The starting design is a 125-residue nanobody that sits across the strands and neighbouring loops of VirB7, a putative type IV secretion system lipoprotein from Dysgonomonas hofstadii. Every structure here, and every rise, fall or standstill in binding, is computed rather than measured.

The target: MKKYILIFSILAILTACDKDPVEFVYSLHCIVVDQDGNDLLNPDTQGAIEISKIEIYYLKNGEFSKYYDRNLDSPKGYRVSKHELDDDHEYKCTFFLSPYEEYKGKKTLTIVKWNENESDTIVSEIHKDGGLAITTNFELNGSSDIEWIASRTFKLVKKR

The starting nanobody: QVQLVESGGGSVQAGGSLRLSCAASGNTSSLHVMGWFRQGPGKEREGVASILRSADATYYTDSVKGRFTISQDNAKNTIYLQMNSLKPEDTAMYFCAGATGFEGRLLSPKFYDYWGRGTQVTVSS

The two are predicted to dock like this:
């Protein structure tokens, strides 16, 4: 039986100031809970999100496009994994933000669609320094007031 | 289903202003994007402005940038189009539109699932 090896993309840092960035940090992580704190990414939770129906959309040139790249380990642009952030939250969603700086000057816009009625919109900027490109200055649904629980990990509350 | 009702159309002289309103009713929680379209005499329906409601994110056709502003009041499920510095070529039937999906061009009529009946805007010289 063949084993699948999880391969992290290796990003090389270029130190030359006149070259394009070679290291990219565009991922965010979230936990998703209901109003009572139940983990909505756990398939055993009543009213849980159907993980296979999650979709990621990017805005490019006035068009939303659903993310899909069959050549990647996470072809739909997200993965849900079991992760112990604390005793109460076992699952997180990891997703990749849009690289397209085509919104309000130099901002990017990413939509996470959870189901037919629920979505979240993330606007970000891309900071480039020393061969690194990293998403920064986040807005969630038009607000910079985001409940961060760790570096690049935030909490979403969805009514059930 | 969703119903969209426009108001605020009328006649105005060039250089004037009008404000259009579009009230949404029904299953509005699934209505993620709303927009304004217009159709002039002998022309195809064209996109004017759109708004992604969750983020208050706006998009405009080039000919109206700096003159028109789309906005919303989510408590009233209503979008607006403030039209300033109106020109005779802005004369058209204006339509409110709504979309439940996210795939497609924001200024394309094909992106939108629901339509109002329209309100006439007439700009005289």
């Amino acid at each position: 039986m063949k084993k699948y090896i999880l391969i992290f993309s290796i990003l090389a840092i270029l130190t030359a100031c006149d070259k394009d960035p070679v290291e990219f940090v565009y991922s965010l992580h979230c936990i998703v809970v209901d109003q009572d704190g139940n983990d909505l990414l756990n398939p055993d939770t009543q009213g849980a999100i159907e993980i296979s129906k999650i979709e990621i959309y990017y805005l490019k040139n006035g068009e939303f496009s659903k993310y899909y790249d069959r050549n990647l380990d996470s072809p739909k642009g997200y993965r849900v994994s079991k992760h112990e952030l604390d005793d109460d939250h076992e699952y997180k969603c990891t997703f990749f933000l849009s690289p397209y700086e085509e919104y309000k000057g130099k901002k990017t816009l990413t939509i996470v669609k959870w189901n037919e009625n629920e979505s979240d919109t993330i606007v970000s900027e891309i900071h480039k320094d020393g061969g690194l490109a990293i998403t920064t200055n986040f807005e969630l649904n038009g607000s910079s007031d985001i409940e961060w629980i760790a570096s690049r990990t935030f909490k979403l509350v969805k009514k059930r | 289903q969703v119903q969209l009702v426009e108001s605020g159309g009328g006649s105005v002289q060039a250089g004037g202003s009008l404000r259009l309103s579009c009230a949404a009713s029904g299953n509005t929680s699934s209505l993620h994007v709303m927009g304004w379209f217009r159709q002039g005499p002998g022309k195809e329906r064209e996109g004017v402005a759109s708004i992604l409601r969750s983020a208050d994110a706006t998009y405009y056709t080039d000919s109206v940038k700096g003159r028109f502003t789309i906005s919303q009041d989510n408590a009233k499920n209503t979008i607006y189009l403030q039209m300033n510095s109106l020109k005779p070529e802005d004369t058209a039937m204006y339509f409110c539109a709504g979309a439940t999906g996210f795939e497609g061009r924001l200024l394309s009529p094909k992106f939108y699932d629901y339509w109002g009946r329209g309100t006439q805007v007439t700009v005289s010289s």

Numbering runs sequentially along each chain, without an antibody scheme. In the nanobody's CDR3 loop, Phe102 lies on a largely hydrophobic patch, while Gly104, Arg105 and Leu106 follow the target from Asn61 to Phe64. CDR2 gathers around target Thr121, and His32 of CDR1 reaches target Glu116 and Asn117. Each round changes the working design, the best nanobody so far, and is judged against it.

Ser54 hydrogen-bonds to target Thr121. Would changing Ser54 to Asp raise or lower predicted binding? Lower it, most likely. Asp only grazes the target, and the bond is gone, as is the one from His32 to the target's Glu116 backbone. A negative charge may be costly to tuck in here without a good partner.

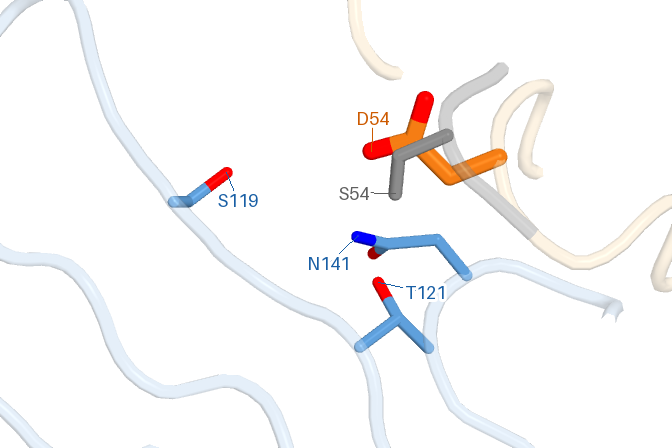
Ser54 to Asp near target Ser119, Thr121 and Asn141, with the old side chain gray, the new one orange and target residues blue. Throughout, dashed lines are the polar contacts of just the one model drawn; the text follows the consensus of the predictions, so the two can differ.

Gly104 makes a backbone-to-backbone hydrogen bond with target Phe64. What happens if we change Gly104 to Ser? Predicted binding falls sharply, and no reliable complex emerges. Such close backbone pairing may leave no room for a side chain, or may need a bend that only glycine adopts easily.

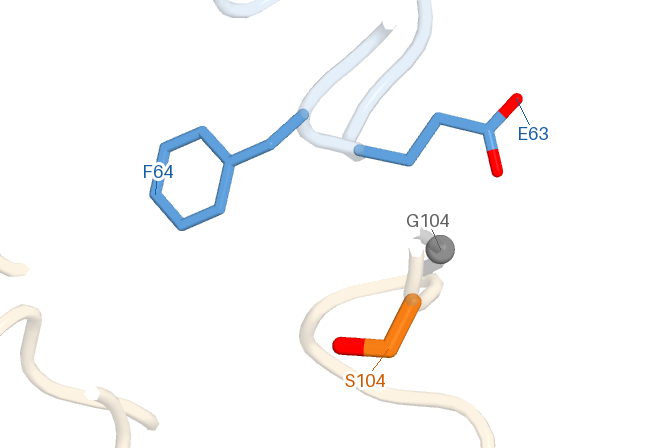
Gly104 to Ser beside target Glu63 and Phe64.

Ser54 bonds to target Thr121, Ala57 rests on target Tyr103, and Phe102 covers target Tyr57, Phe64, Ile111, Lys113 and Ser119. Should Ser54 to Gly, Ala57 to His and Phe102 to Leu go in together? No; they seem to undermine predicted binding badly, leaving no dependable pose. Losing the broad aromatic ring is a plausible cause, but the three effects cannot be separated.

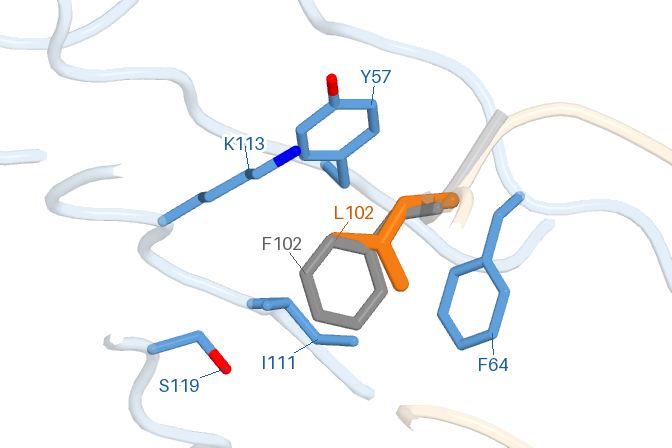
Phe102 to Leu among target Tyr57, Phe64, Ile111, Lys113 and Ser119.

The nanobody's Phe111 only brushes target Phe64. How does Phe111 to Ile affect recognition? Modelled recognition suffers greatly, and the nanobody finds no convincing placement. So faint a contact hardly explains this; perhaps the ring supports the shape of CDR3.

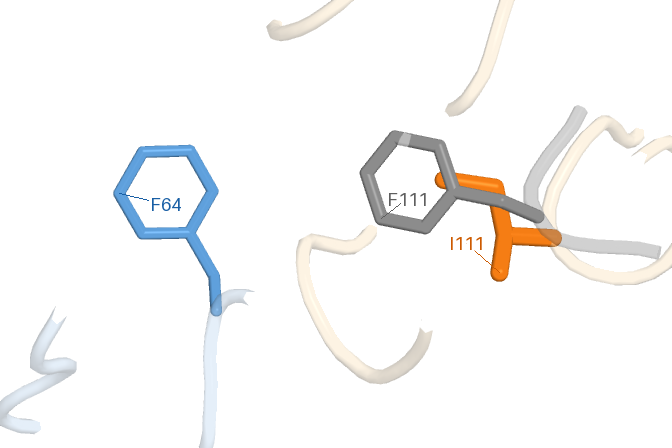
Phe111 to Ile near target Phe64.

Does Ala57 to Ile, at the spot resting on target Tyr103, damage predicted binding? It doesn't; predicted binding improves, and Ile57 joins the working design. It keeps that contact and also reaches target Leu109, so the larger nonpolar side chain probably fills space that alanine leaves empty.

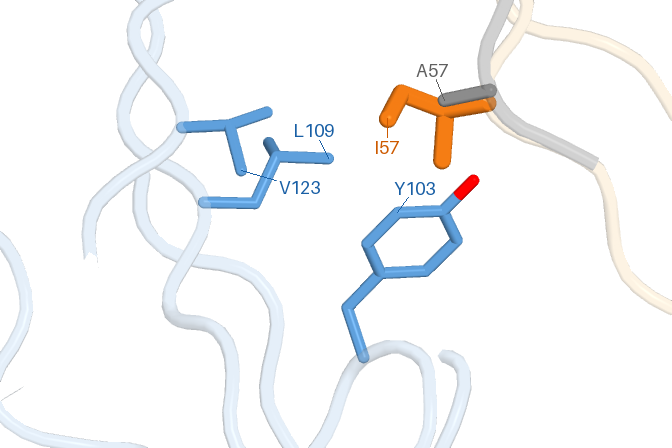
Ala57 to Ile with target Tyr103, Leu109 and Val123.

Would Gly104 to Thr, at the backbone pairing with target Phe64, raise or lower predicted binding? Lower it greatly, most likely, with no trustworthy pose. Threonine is bulkier than serine, and the matching results suggest that this position needs glycine.

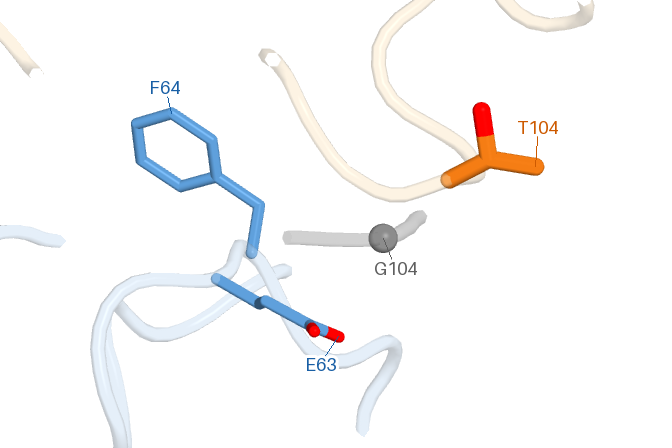
Gly104 to Thr beside target Glu63 and Phe64.

Ala55 touches target Thr121 and Asn141, Tyr59 leans on target Gly62, and Phe102 occupies its patch. What follows from Ala55 to His, Tyr59 to Ser and Phe102 to Ile? Computed binding drops steeply, and the complex is too uncertain to read. Crowding at 55 or the loss of either aromatic ring could be responsible.

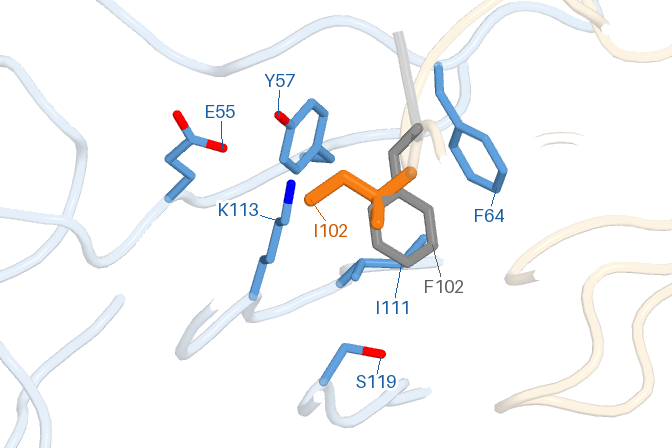
Phe102 to Ile, laid onto the earlier design's pose, near target Tyr57, Phe64, Ile111 and Lys113.

Thr100 has no consistent contact with the target. Should Thr100 to Lys be adopted? Yes; it seems to boost predicted binding, and it is carried forward. Lys100 bonds to target Lys113 through its own backbone, and Ser29 and Ser30 in CDR1 gain bonds to target Asn117, while Tyr59 and Leu106 let go of target Gly62. With no new salt bridge, the benefit may come from how the loops settle.

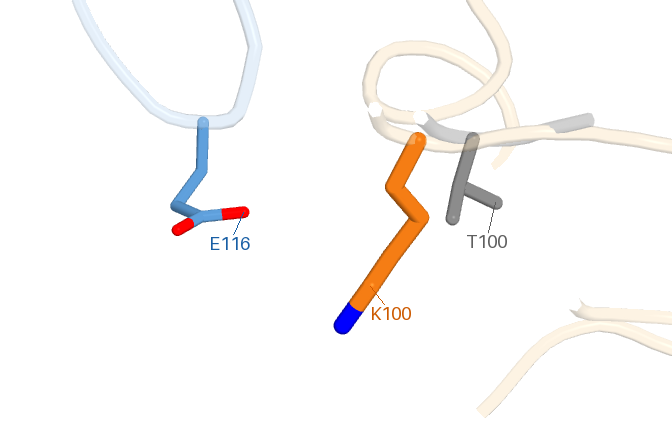
Thr100 to Lys near target Glu116.

Ser30's backbone bonds to target Asn117, Tyr59 now only skims the target, and Phe102 lies on target Tyr57, Ile111, Lys113 and Ser119. How is recognition affected by Ser30 to Thr, Tyr59 to Phe and Phe102 to Val? It suffers in the prediction. Phe59 settles against target Leu59 and Phe64, but Thr30 loses its bond, Val102 keeps only target Tyr57 and Ile111, and Lys100's bond disappears. These losses probably outweigh the gain, though no single change can be blamed.

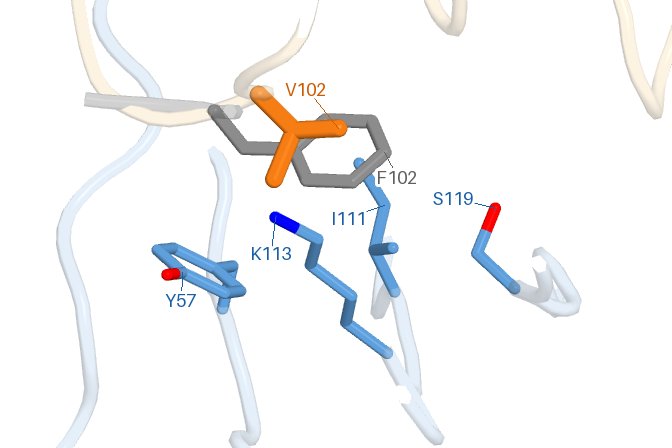
Phe102 to Val with target Tyr57, Ile111, Lys113 and Ser119.

Arg105 bonds to the target backbone at Asn61 and Gly62 and lies against target Glu63. Is Arg105 to Ser expected to harm binding? It is; predicted binding suffers heavily. Serine retains only the Glu63 contact. It likely lacks the reach for those backbone bonds, and it offers no positive charge to the acidic neighbour.

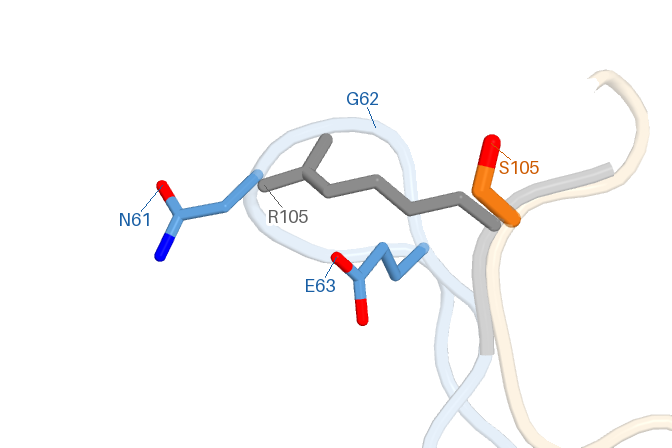
Arg105 to Ser by target Asn61, Gly62 and Glu63.

Glu103 touches target Ser65 and bonds to the backbone of target Lys66. Would Glu103 to Gln raise or lower predicted binding? Neither; computed binding stays about the same, so the working design keeps Glu. Gln preserves both contacts and adds a bond to the target's Phe64 backbone, suggesting that the negative charge is dispensable.

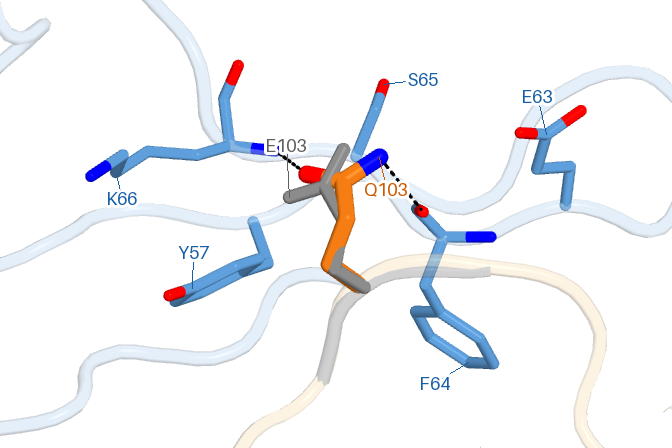
Glu103 to Gln along target Phe64, Ser65 and Lys66.

Leu52 nestles against target Ile111 and Thr121. What happens with Leu52 to Phe? Predicted binding decreases markedly. The ring adds a contact with target Phe64 and the nanobody regains its hold on target Gly62, but Ser29 and Ser30 lose target Asn117. Extra bulk may tilt the nanobody, trading one edge of the interface for the other.

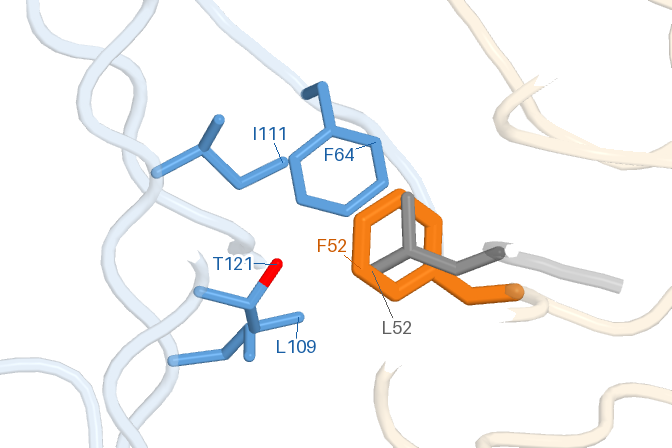
Leu52 to Phe among target Phe64, Leu109, Ile111 and Thr121.

Leu52 sits on target Ile111 and Thr121, Ser54 bonds to that threonine, and Arg105 holds the target's Asn61 loop. Should Leu52 to Phe, Ser54 to Asn and Arg105 to Ser be taken together? No; computed binding is far weaker. Phe52 spreads onto target Phe64 and Leu109, Asn54 pairs backbone to backbone with target Gly142, and Ser105 scarcely reaches the target. Phe52 and Ser105 are each costly alone, so this says little about Asn54.

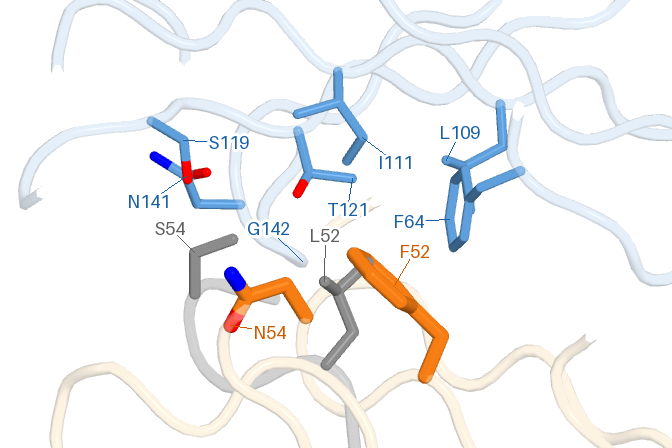
Leu52 to Phe and Ser54 to Asn near target Phe64, Ile111, Thr121 and Gly142.

Asn27 bonds to target Asn117, Ile57 touches target Tyr103 and Leu109, and Glu103 meets target Ser65 and Lys66. What do Asn27 to Asp, Ile57 to Val and Glu103 to Ile do to recognition? It is predicted to suffer severely. Val57 keeps both partners, but Ile103 swaps its contacts for target Tyr57, and Asp27, Ser29 and Ser30 all lose target Asn117. The missing hydrogen bonds are a likely cause, though the changes are not tested separately.

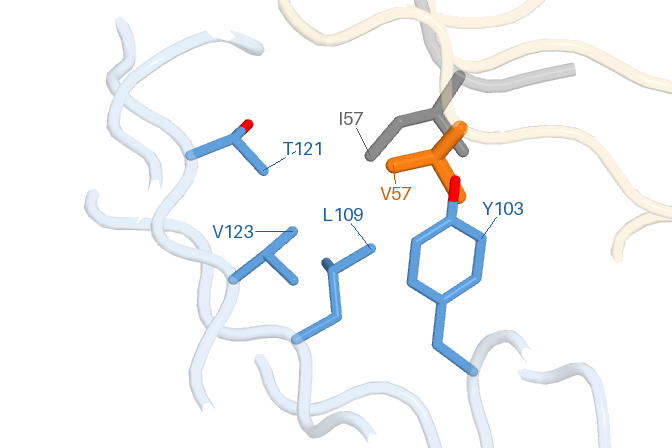
Ile57 to Val with target Tyr103, Leu109, Thr121 and Val123.

Does Ile57 to Thr, on that same pair of target Tyr103 and Leu109, damage predicted binding? It does; modelled binding is much weaker. Threonine still touches both, so its contact partners do not explain the drop. Its hydroxyl may suit this greasy spot poorly, and across the interface Arg105 slips from target Gly62.

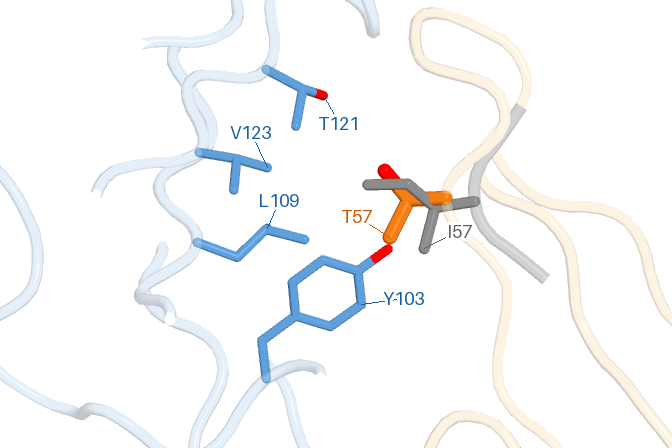
Ile57 to Thr with target Tyr103, Leu109, Thr121 and Val123.

Ser54 bonds to target Thr121, Asp56 has no lasting contact, and Glu103 meets target Ser65 and Lys66. Would Ser54 to Asn, Asp56 to Asn and Glu103 to Gln raise or lower predicted binding? Raise it, most likely, and all three enter the working design. Asn54 bonds to target Thr121 and to both the side chain and backbone of target Ser119, while touching target Asn141. Gln103 again bonds to the target's Phe64 backbone, Asn56 stays clear, and Ile57 loses target Leu109. Since Gln103 alone is neutral, Asn54's bonds are an attractive explanation, but removing negative charge could also contribute.

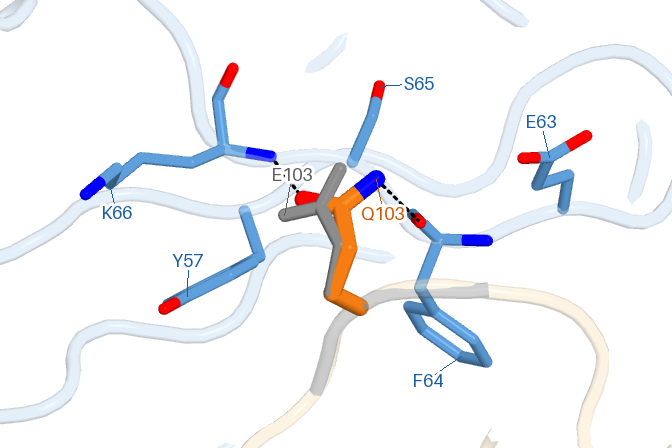
Glu103 to Gln along target Phe64, Ser65 and Lys66.

Asn54 now bridges target Ser119 and Thr121. What happens if we change Asn54 to Tyr? Predicted binding plunges. The pose shifts: Tyr54 rests on target Thr121 and Asn141 and pairs with the backbone of target Gly142, while CDR1 loses bonds to target Glu116 and Asn117. The ring is probably too large to preserve the compact polar network.

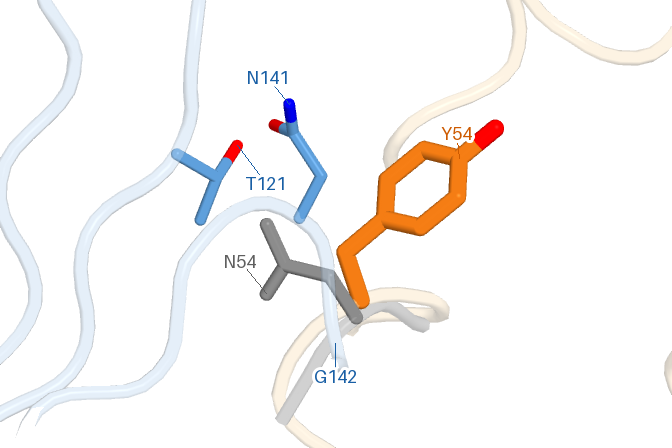
Asn54 to Tyr near target Thr121, Asn141 and Gly142, with the old binder laid onto the new pose.

Phe102 covers target Tyr57, Ile111, Lys113 and Ser119. Should Phe102 to Trp go in? No; it seems to weaken predicted binding. Tryptophan adds a contact with target Phe64 and a bond to target Ser119, but Leu52 loses target Ile111 and Thr121, and His32 loses target Ser119. The larger ring apparently gains ground at its neighbours' expense.

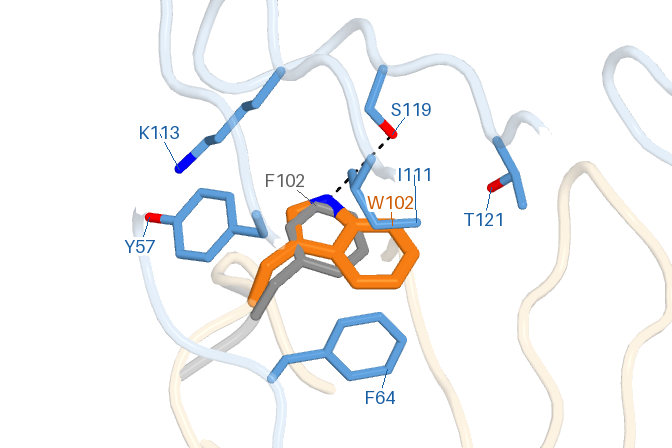
Phe102 to Trp among target Tyr57, Phe64, Ile111, Lys113, Ser119 and Thr121.

The best design overall carries Ser54 to Asn, Asp56 to Asn, Ala57 to Ile, Thr100 to Lys and Glu103 to Gln. It is predicted to bind far better than the starting nanobody, with a confidently modelled interface.

Its sequence: QVQLVESGGGSVQAGGSLRLSCAASGNTSSLHVMGWFRQGPGKEREGVASILRNANITYYTDSVKGRFTISQDNAKNTIYLQMNSLKPEDTAMYFCAGAKGFQGRLLSPKFYDYWGRGTQVTVSS

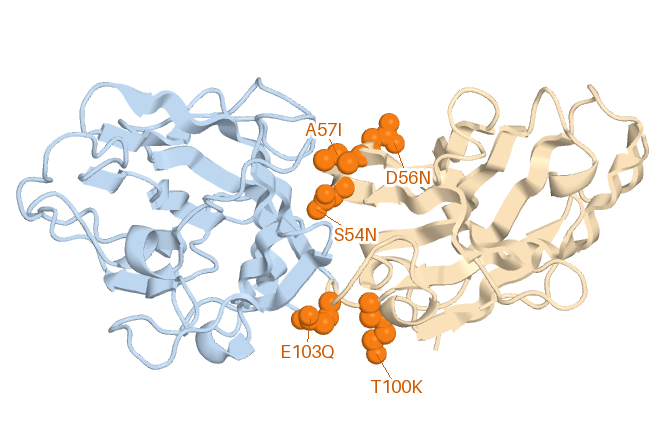
The final complex, with the target pale blue, the nanobody pale orange and side chains that differ from the start as orange spheres.

For this target, the predictions favor a well-fitted hydrophobic centre: Phe102 on target Tyr57 and Ile111, Leu52 on target Ile111 and Thr121, and Ile57 on target Tyr103. Along the target's stretch from Asn61 to Lys66, they favor Gly104 for backbone pairing, the long, positive Arg105 beside target Glu63, and Glu or Gln at nanobody position 103. On the other side, they favor a small, neutral hydrogen-bonding residue at nanobody position 54, with Asn27, Ser29 and His32 holding the target's Glu116 and Asn117 loop. Lys100 and Phe111 are worth keeping too, possibly for their effects on loop shape.

In the nanobody, the predictions argue against a side chain at 104, a short one at 105, larger rings at 52 or 102, Asp or Tyr at 54, and Thr at 57. Smaller aliphatic residues at 102 also fare poorly, although they appear only alongside other changes. An added contact is a poor bargain here when it pulls neighbouring residues off the target.